User: The target is a toxin from an unclassified Micavibrio.

Target sequence: MSENYQIEFSARAEKDFKSIQRYTLKTYGEKQVWIYTGMLKEDLRKLEENPKLYGHVRPDIPQIYRAYKIGEHSLIYRIEDQTVYLIAILHGSMDFTSQLKT

Starting nanobody, numbered sequentially like the target: QVQLVESGGGSVQAGGSLRLSCAASGSTSSIYMMGWFRQAPGKEREGVAALLVDLGATYYADSVKGRFTVSLDNAKNTVYLQMNSLKPEDTALYYCAAKGRTSALSEPFEDYDYWGQGTQVTVSA

The predicted pose of the binder on its target:
């Protein structure tokens, strides 16, 4: 289809993104902050184009959610109409089940 | 709403220095990024320097790296652009700009919501 999806960030996802930027700055410096931000932008563009192709359902989270891996993190989202709702950005070492209970 | 007021522009000879200031007022807690842009006569406006407000991370256009420094005084909600080793090519109208938290997805010089009126910088040979 020719129409792209709209991306919406939840408050949790915005907080997760800021936390990743802060960790990246402290650990790797300013250059890596901008590299990670660019990677996220490119991956969000893919979800805008085809969120069912790039992300996948996981058995350890509710089936309404999909996960898409970016570096060491996963973008957790759901699709409603023409909107992708980004609900969390979780590090791969986290217990996804416990992170998404609330 | 955010209001931005630039100051510090002026005339200087090549090799000189100037420091621009941009005072932000209004709903400043919503500002995600602040930046400096410039527009020379007959050219498109271009990004010069940008800063993430909460983290202090900075980004510079290649043409100004090593010569310009952006910094933030959180207590005064004021961003500065220290311009050293100025060249005639730096002559332009310099704008302060800010963007709010409408999307985490941002290039350093894209999607700015708020703009100042500009301050003129003139560098003579």
């Amino acid at each position: 289809m020719s129409e792209n999806y709209q991306i919406e960030f939840s408050a949790r996802a915005e907080k997760d993104f800021k936390s990743i930027q802060r960790y990246t700055l402290k650990t790797y410096g300013e250059k890596q902050v901008w590299i990670y931000t660019g990677m996220l932008k490119e991956d969000l563009r893919k979800l805008e184009e085809n969120p069912k192709l790039y992300g996948h359902v996981r058995p350890d989270i509710p089936q309404i959610y999909r996960a898409y891996k970016i570096g060491e993190h996963s973008l957790i989202y759901r699709i409603e109409d023409q909107t992708v709702y980004l609900i969390a950005i979780l590090h791969g070492s986290m217990d996804f089940t416990s992170q998404l209970k609330t | 709403q955010v209001q931005l007021v630039e100051s510090g522009g002026g005339s200087v000879q090549a090799g000189g220095s100037l420091r621009l200031s941009c005072a932000a007022s209004g709903s400043t807690s919503s500002i995600y990024m602040m930046g400096w842009f410039r527009q020379a006569p007959g050219k498109e406006r271009e990004g010069v320097a940008a800063l993430l407000v909460d983290l202090g991370a900075t980004y510079y256009a290649d043409s100004v790296k090593g010569r310009f420094t952006v910094s933030l005084d959180n207590a005064k909600n004021t961003v500065y652009l220290q311009m050293n080793s100025l060249k005639p090519e730096d002559t332009a109208l310099y704008y302060c700009a800010a963007k709010g938290r409408t999307s985490a997805l941002s290039e350093p010089f894209e999607d700015y919501d708020y703009w100042g009126q500009g301050t003129q910088v003139t560098v003579s040979a």

Expert: All structures and binding outcomes discussed here are computed, not measured.

User: The starting nanobody has no reliable pose, so its CDR2 residue T58 has no known partner. Can you tell me whether T58→R improves or worsens predicted binding?

Expert: It worsens it. The variant has no dependable pose either, so contacts offer no explanation. The starting design remains the current lead.

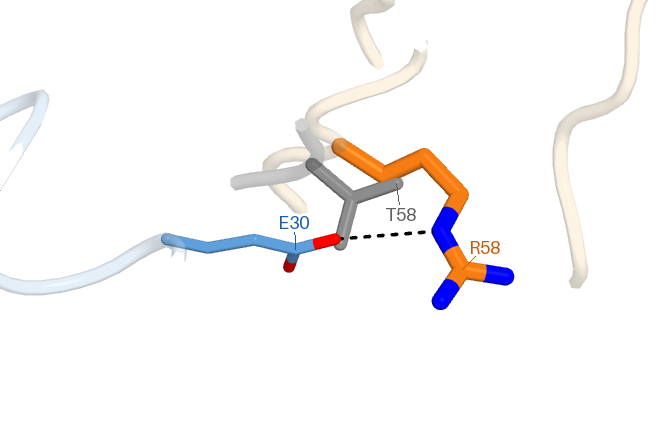
T58→R near target E30, with the old side chain gray, the new one orange and target residues blue. Throughout, dashed lines are the polar contacts of just the one model drawn; the description keeps to bonds found in a majority of the models.

User: Is binding lost with T58→R + L105→D? L105, in CDR3, also has no established contacts.

Expert: Yes, predicted binding declines. The placement is again uncertain, and the cause unclear.

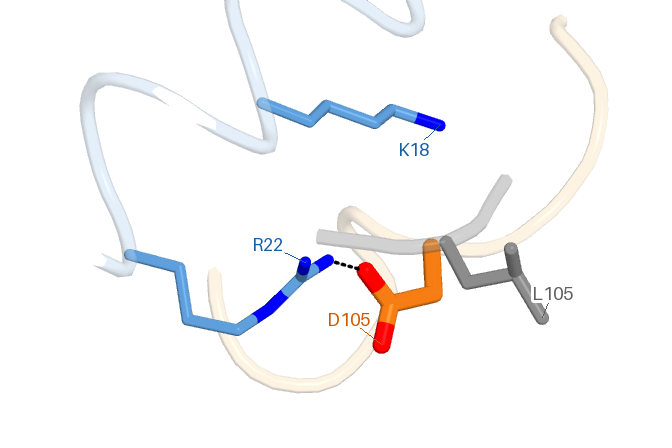
L105→D near target K18 and R22, with the old binder laid onto the new pose.

User: So if I introduce L55→I + T58→R + G100→V, again at positions without known partners, does binding go down?

Expert: No, it is predicted to go up, and this becomes the current lead. A credible pose appears, with I55 against target Q21, R22 and L25. R58 rests on target E30, forms a salt bridge with it and makes backbone hydrogen bonds to E30 and W34. V100, in CDR3, has no consistent target contact. Since T58→R alone did not help, the gain seems to need one or both of the other substitutions.

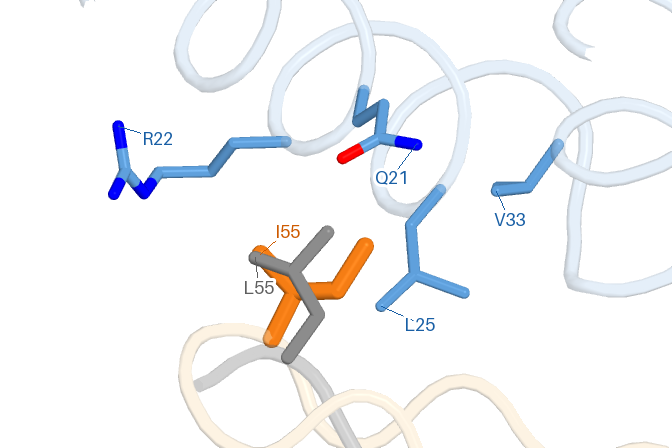
L55→I with target Q21, R22, L25 and V33.

User: G56 in CDR2 only grazes target E30. Does G56→P disrupt association?

Expert: Yes, the modelled association weakens, and the pose becomes uncertain. Proline may forbid a loop shape that flexible glycine allows.

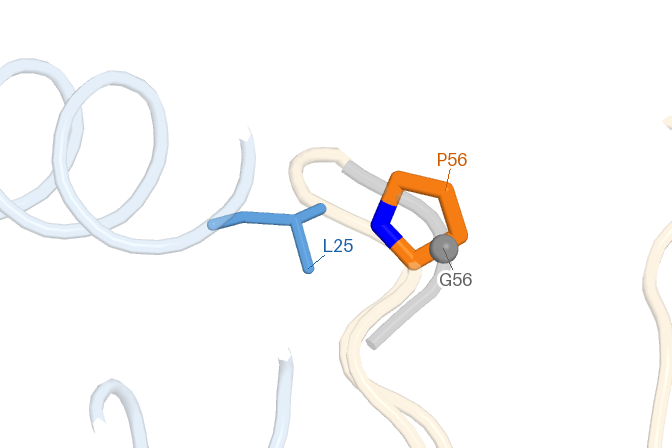
G56→P near target L25.

User: R58 has that salt bridge to target E30 and backbone bonds to E30 and W34. Does R58→F improve or worsen binding?

Expert: Neither; the prediction looks about neutral, and the lead keeps R58. F58 still lies against E30 and retains the backbone bond to W34. Both polar links to E30 go, as does a salt bridge from nanobody D54 to target R22. The charge at 58 therefore seems dispensable, perhaps because the ring's packing compensates.

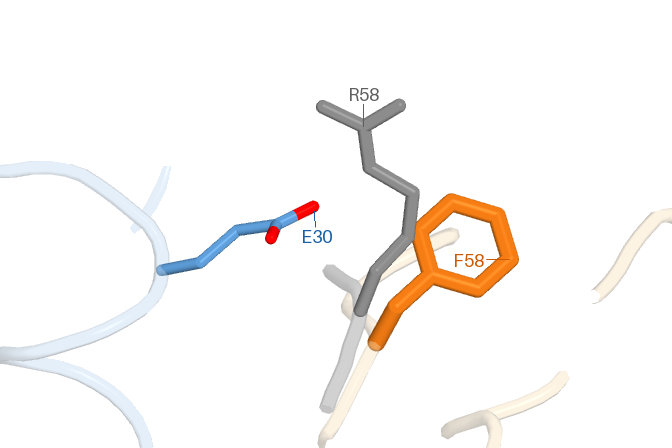
R58→F beside target E30.

User: I55 sits against target Q21, R22 and L25, and G56 brushes E30. Is binding lost with I55→M + G56→I?

Expert: Yes, predicted binding falls sharply, and no reliable pose remains. Methionine may fit the helix surface less well, or isoleucine at 56 may strain the loop; the pair cannot be separated.

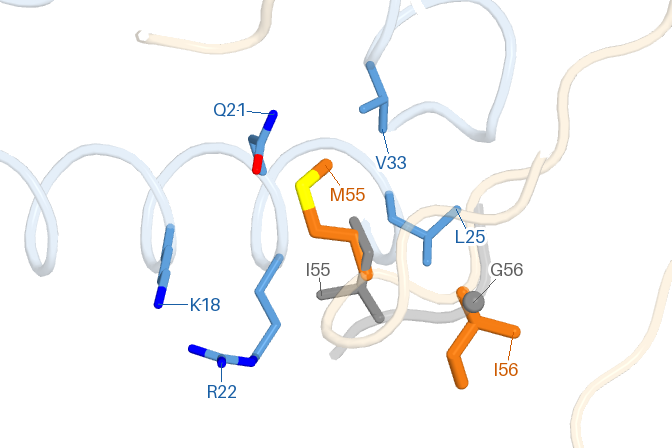
I55→M + G56→I laid onto the earlier design's pose, with target K18, Q21, R22, L25 and V33.

User: A57 in CDR2 touches target V33. If I introduce A57→L, does binding go down?

Expert: Yes, it drops steeply in the prediction, with no trustworthy pose. Leucine suits a valine neighbor chemically, so the likelier problem is lack of room.

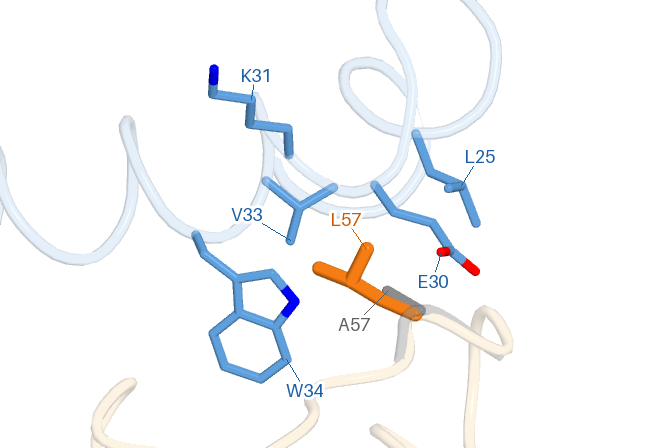
A57→L laid onto the earlier design's pose, with target L25, E30, K31, V33 and W34.

User: Y32 in CDR1 hydrogen-bonds to target Q21, while I55 and A57 pack on the Q21–L25 stretch and V33. Does Y32→F + I55→Q + A57→S disrupt association?

Expert: Yes, the predicted disruption is severe, and the binder cannot be placed with confidence. Phenylalanine lacks tyrosine's hydrogen-bonding hydroxyl, and two nonpolar contact residues turn polar. Any of these could contribute.

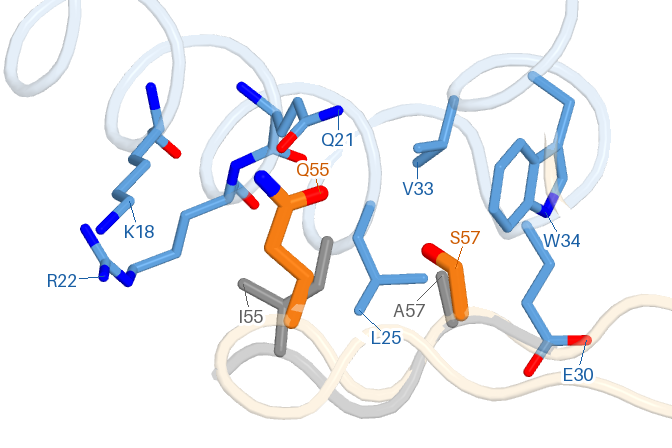
I55→Q + A57→S laid onto the earlier design's pose, with target K18, Q21, R22, L25, E30, V33 and W34.

User: Can you tell me whether A57→I, at that contact with target V33, improves or worsens binding?

Expert: It greatly worsens predicted binding and leaves no convincing pose. Isoleucine has leucine's bulk in another shape, which again suggests crowding.

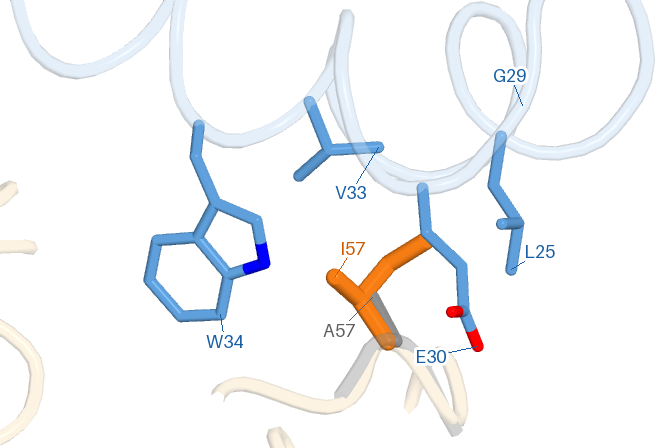
A57→I laid onto the earlier design's pose, with target L25, G29, E30, V33 and W34.

User: T102 in CDR3 makes only glancing contact with target E14 and K18. Is binding lost with T102→A?

Expert: No, the prediction shows a gain, making this the current lead. A102 now packs against target K18, as does nanobody Y32. The smaller side chain probably lets both loops settle nearer the lysine's hydrocarbon stem.

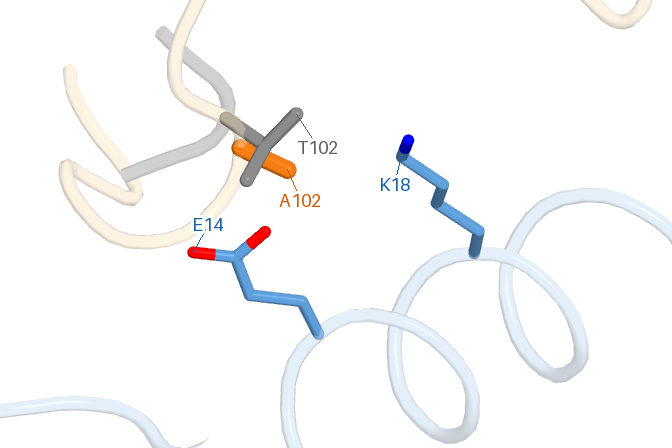
T102→A with target E14 and K18.

User: Y59 in CDR2 leans on target W34. So if I introduce Y59→W, does binding go down?

Expert: Yes, computed binding drops a long way, and the pose is no longer dependable. A second tryptophan may be too large to fit beside W34.

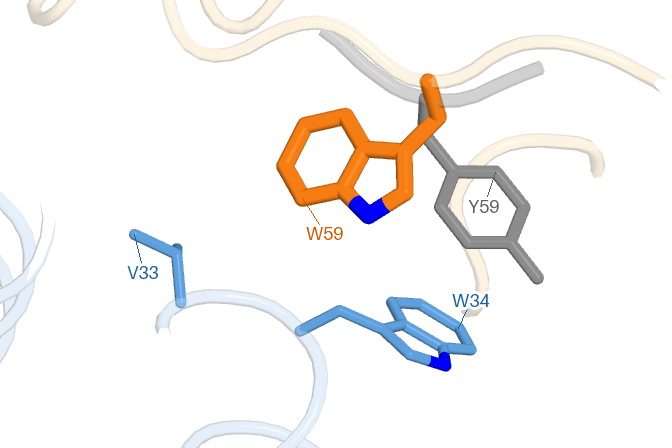
Y59→W with target V33 and W34.

User: K99 in CDR3 has no persistent contact with the target. Does K99→R disrupt association?

Expert: No, association is predicted to strengthen, and R99 joins the current lead. It makes no persistent target contact either, so the interface does not explain the gain. An effect on loop shape is possible.

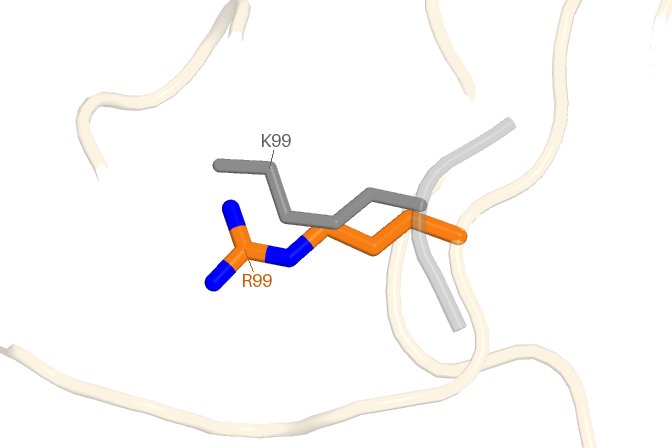
K99→R, with no target residue close enough to draw.

User: I55 contacts target Q21, R22 and L25, R58 binds E30 and W34, and A104 in CDR3 rests on F17. Does I55→L + R58→T + A104→G improve or worsen binding?

Expert: It worsens the predicted binding. L55 no longer reaches target L25. T58 keeps the backbone bonds but has a hydrogen bond to E30 in place of the salt bridge. G104 leaves F17 and just skims F9. Elsewhere, nanobody S103 gains target F9, L105 loses target I7, and the salt bridge to target K41 passes from nanobody E107 to E110. Thinner nonpolar packing is a plausible cause, though no single substitution can be blamed.

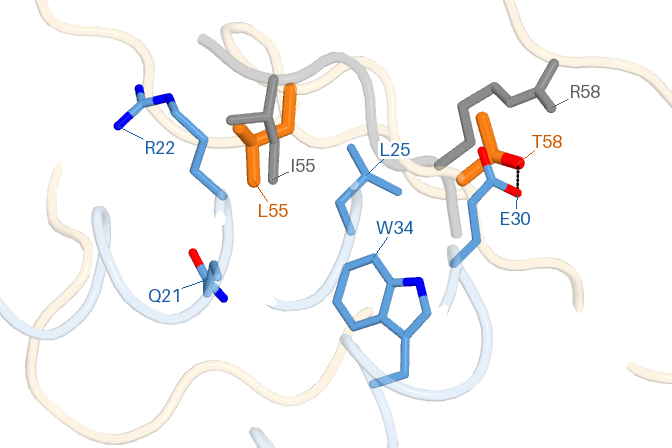
I55→L + R58→T with target Q21, R22, L25, E30 and W34.

User: Is binding lost with A57→V, where the alanine meets target V33?

Expert: Yes, predicted binding declines heavily, with no reliable pose. Even two extra carbons appear to be too much here, consistent with leucine and isoleucine.

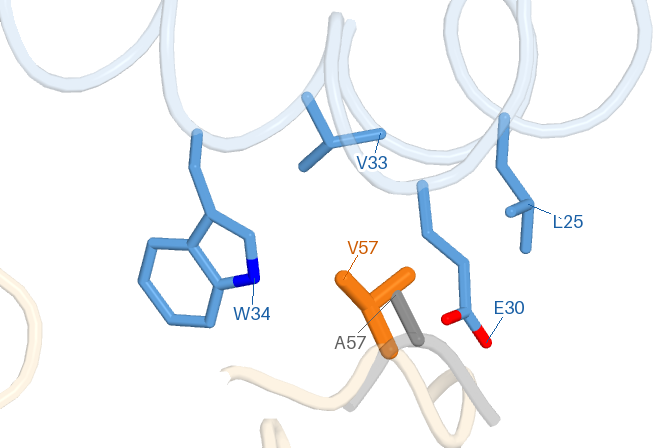
A57→V with target L25, E30, V33 and W34.

User: Y59 lies against target W34, and L105 against target I7 and L44. If I introduce Y59→I + L105→M, does binding go down?

Expert: No, it is expected to go up, and both enter the current lead. I59 keeps the W34 contact, which nanobody A57 now shares. M105 retains I7 and L44, reaches target E48 and forms a backbone hydrogen bond to K41. The salt bridge from nanobody D54 to target R22 disappears. A smaller residue at 59 may let CDR2 nestle closer while flexible methionine covers more surface, but their shares are unknown.

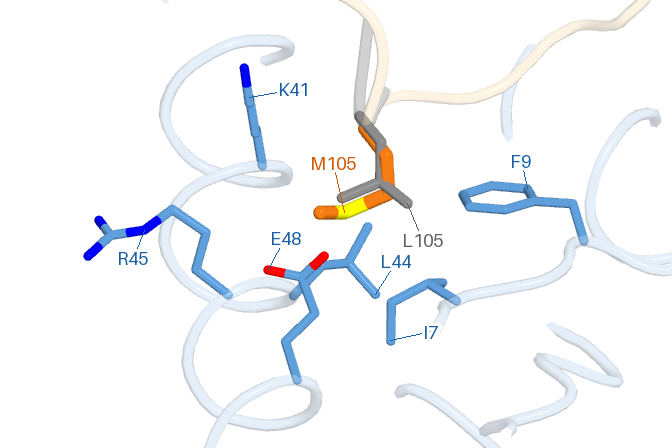
L105→M with target I7, F9, K41, L44, R45 and E48.

User: R58 holds target E30 and W34, and I59 packs against W34. Does R58→T + I59→Y disrupt association?

Expert: Yes, the modelled association is much weaker. T58 keeps the backbone bonds and hydrogen-bonds to E30 without a salt bridge, and Y59 still meets W34. Nanobody D54 regains target R22, but A57 loses target V33 and W34, and A102 loses target E14. This suggests a looser seating that the recovered salt bridge cannot offset.

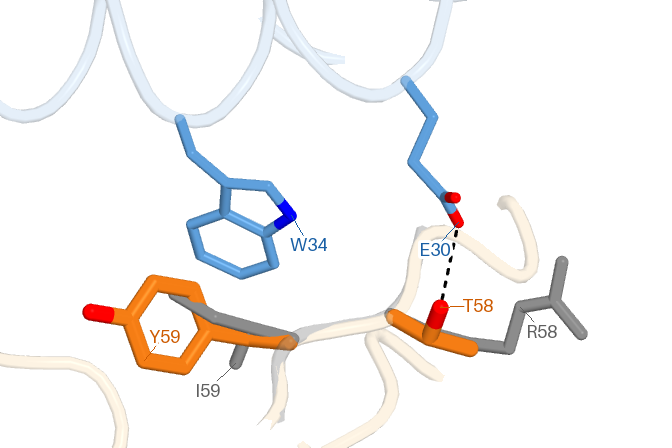
R58→T + I59→Y with target E30 and W34.

User: R58 has those same partners, and R101 in CDR3 hardly reaches target E14. Can you tell me whether R58→M + R101→F improves or worsens binding?

Expert: It worsens it in the prediction. F101 contacts target F9, E14, F17 and K18, but M58 keeps only its backbone bonds. Again D54 regains target R22 while A57 loses V33 and W34 and A102 loses E14. The new aromatic packing may come at the cost of fit elsewhere, though either substitution could be responsible.

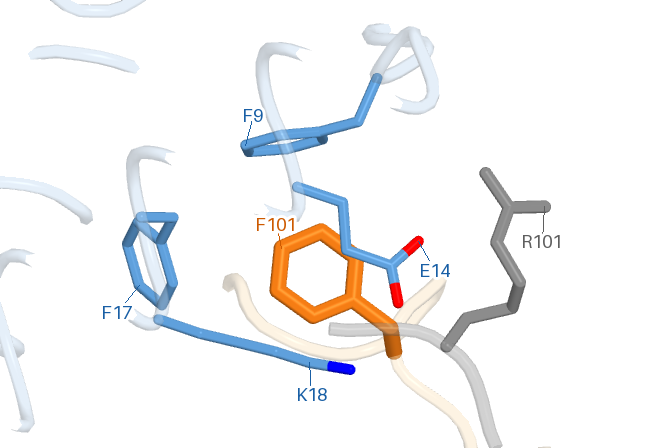
R101→F with target F9, E14, F17 and K18.

User: I55 covers target Q21, R22 and L25, A57 touches V33 and W34, and R58 pairs with E30. Is binding lost with I55→H + A57→N + R58→L?

Expert: Yes, the predicted loss is large, and no credible pose survives. Asparagine enlarges the apparently cramped position 57, histidine makes 55 more polar, and leucine removes the charge at 58. Their effects cannot be told apart.

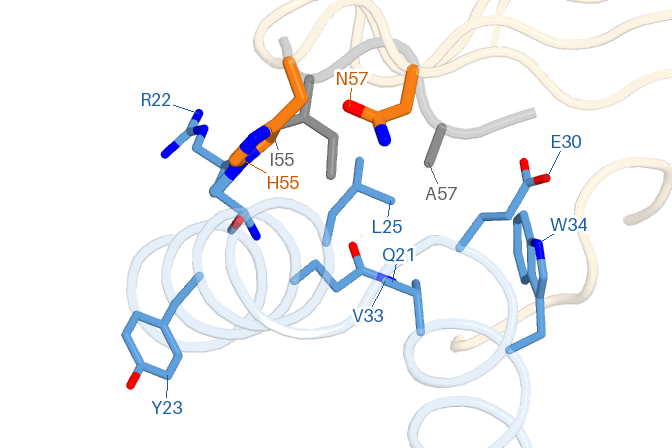
I55→H + A57→N with target Q21, R22, Y23, L25, E30, V33 and W34.

User: Which design is best overall?

Expert: The lead carrying L55→I + T58→R + Y59→I + K99→R + G100→V + T102→A + L105→M. It is predicted to bind far better than the start, with a moderately confident interface.

Final sequence: QVQLVESGGGSVQAGGSLRLSCAASGSTSSIYMMGWFRQAPGKEREGVAALLVDIGARIYADSVKGRFTVSLDNAKNTVYLQMNSLKPEDTALYYCAARVRASAMSEPFEDYDYWGQGTQVTVSA

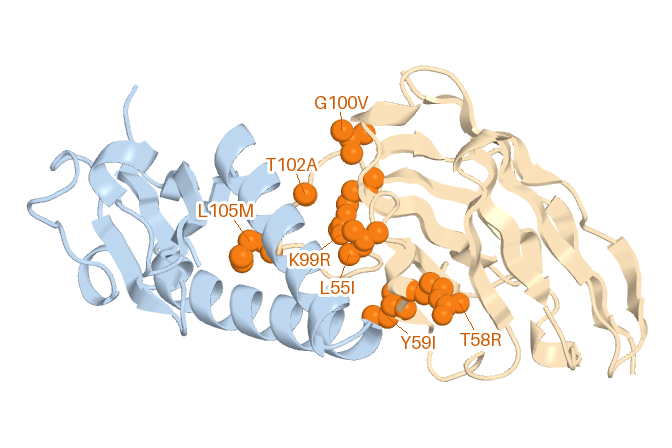
The final complex, with the target pale blue, the binder pale orange and side chains that differ from the start as orange spheres.

User: What does this target want from a binder?

Expert: The predictions favor close, mostly nonpolar packing on a largely helical surface. Target W34 is central, touched by nanobody M33, L52, A57, I59 and P108. In CDR2, they favor isoleucine at 55 against target Q21, R22 and L25, glycine at 56, alanine at 57, and a modest hydrophobe at 59. Arginine at 58 complements target E30, although phenylalanine does about as well. In CDR1, Y32 supplies a hydrogen bond to target Q21.

In CDR3, the favored design has small residues at 102 to 104 against target F9, E14, F17, K18 and L40, methionine at 105 across target I7, L44 and E48, and an acidic E107 facing target K41. Arginine is preferred at 99 for reasons the contacts do not reveal.

The predictions argue against proline at 56, tryptophan at 59 and, most consistently, anything larger than alanine at 57. Polar residues at 55 also look risky, though they appear only in combinations.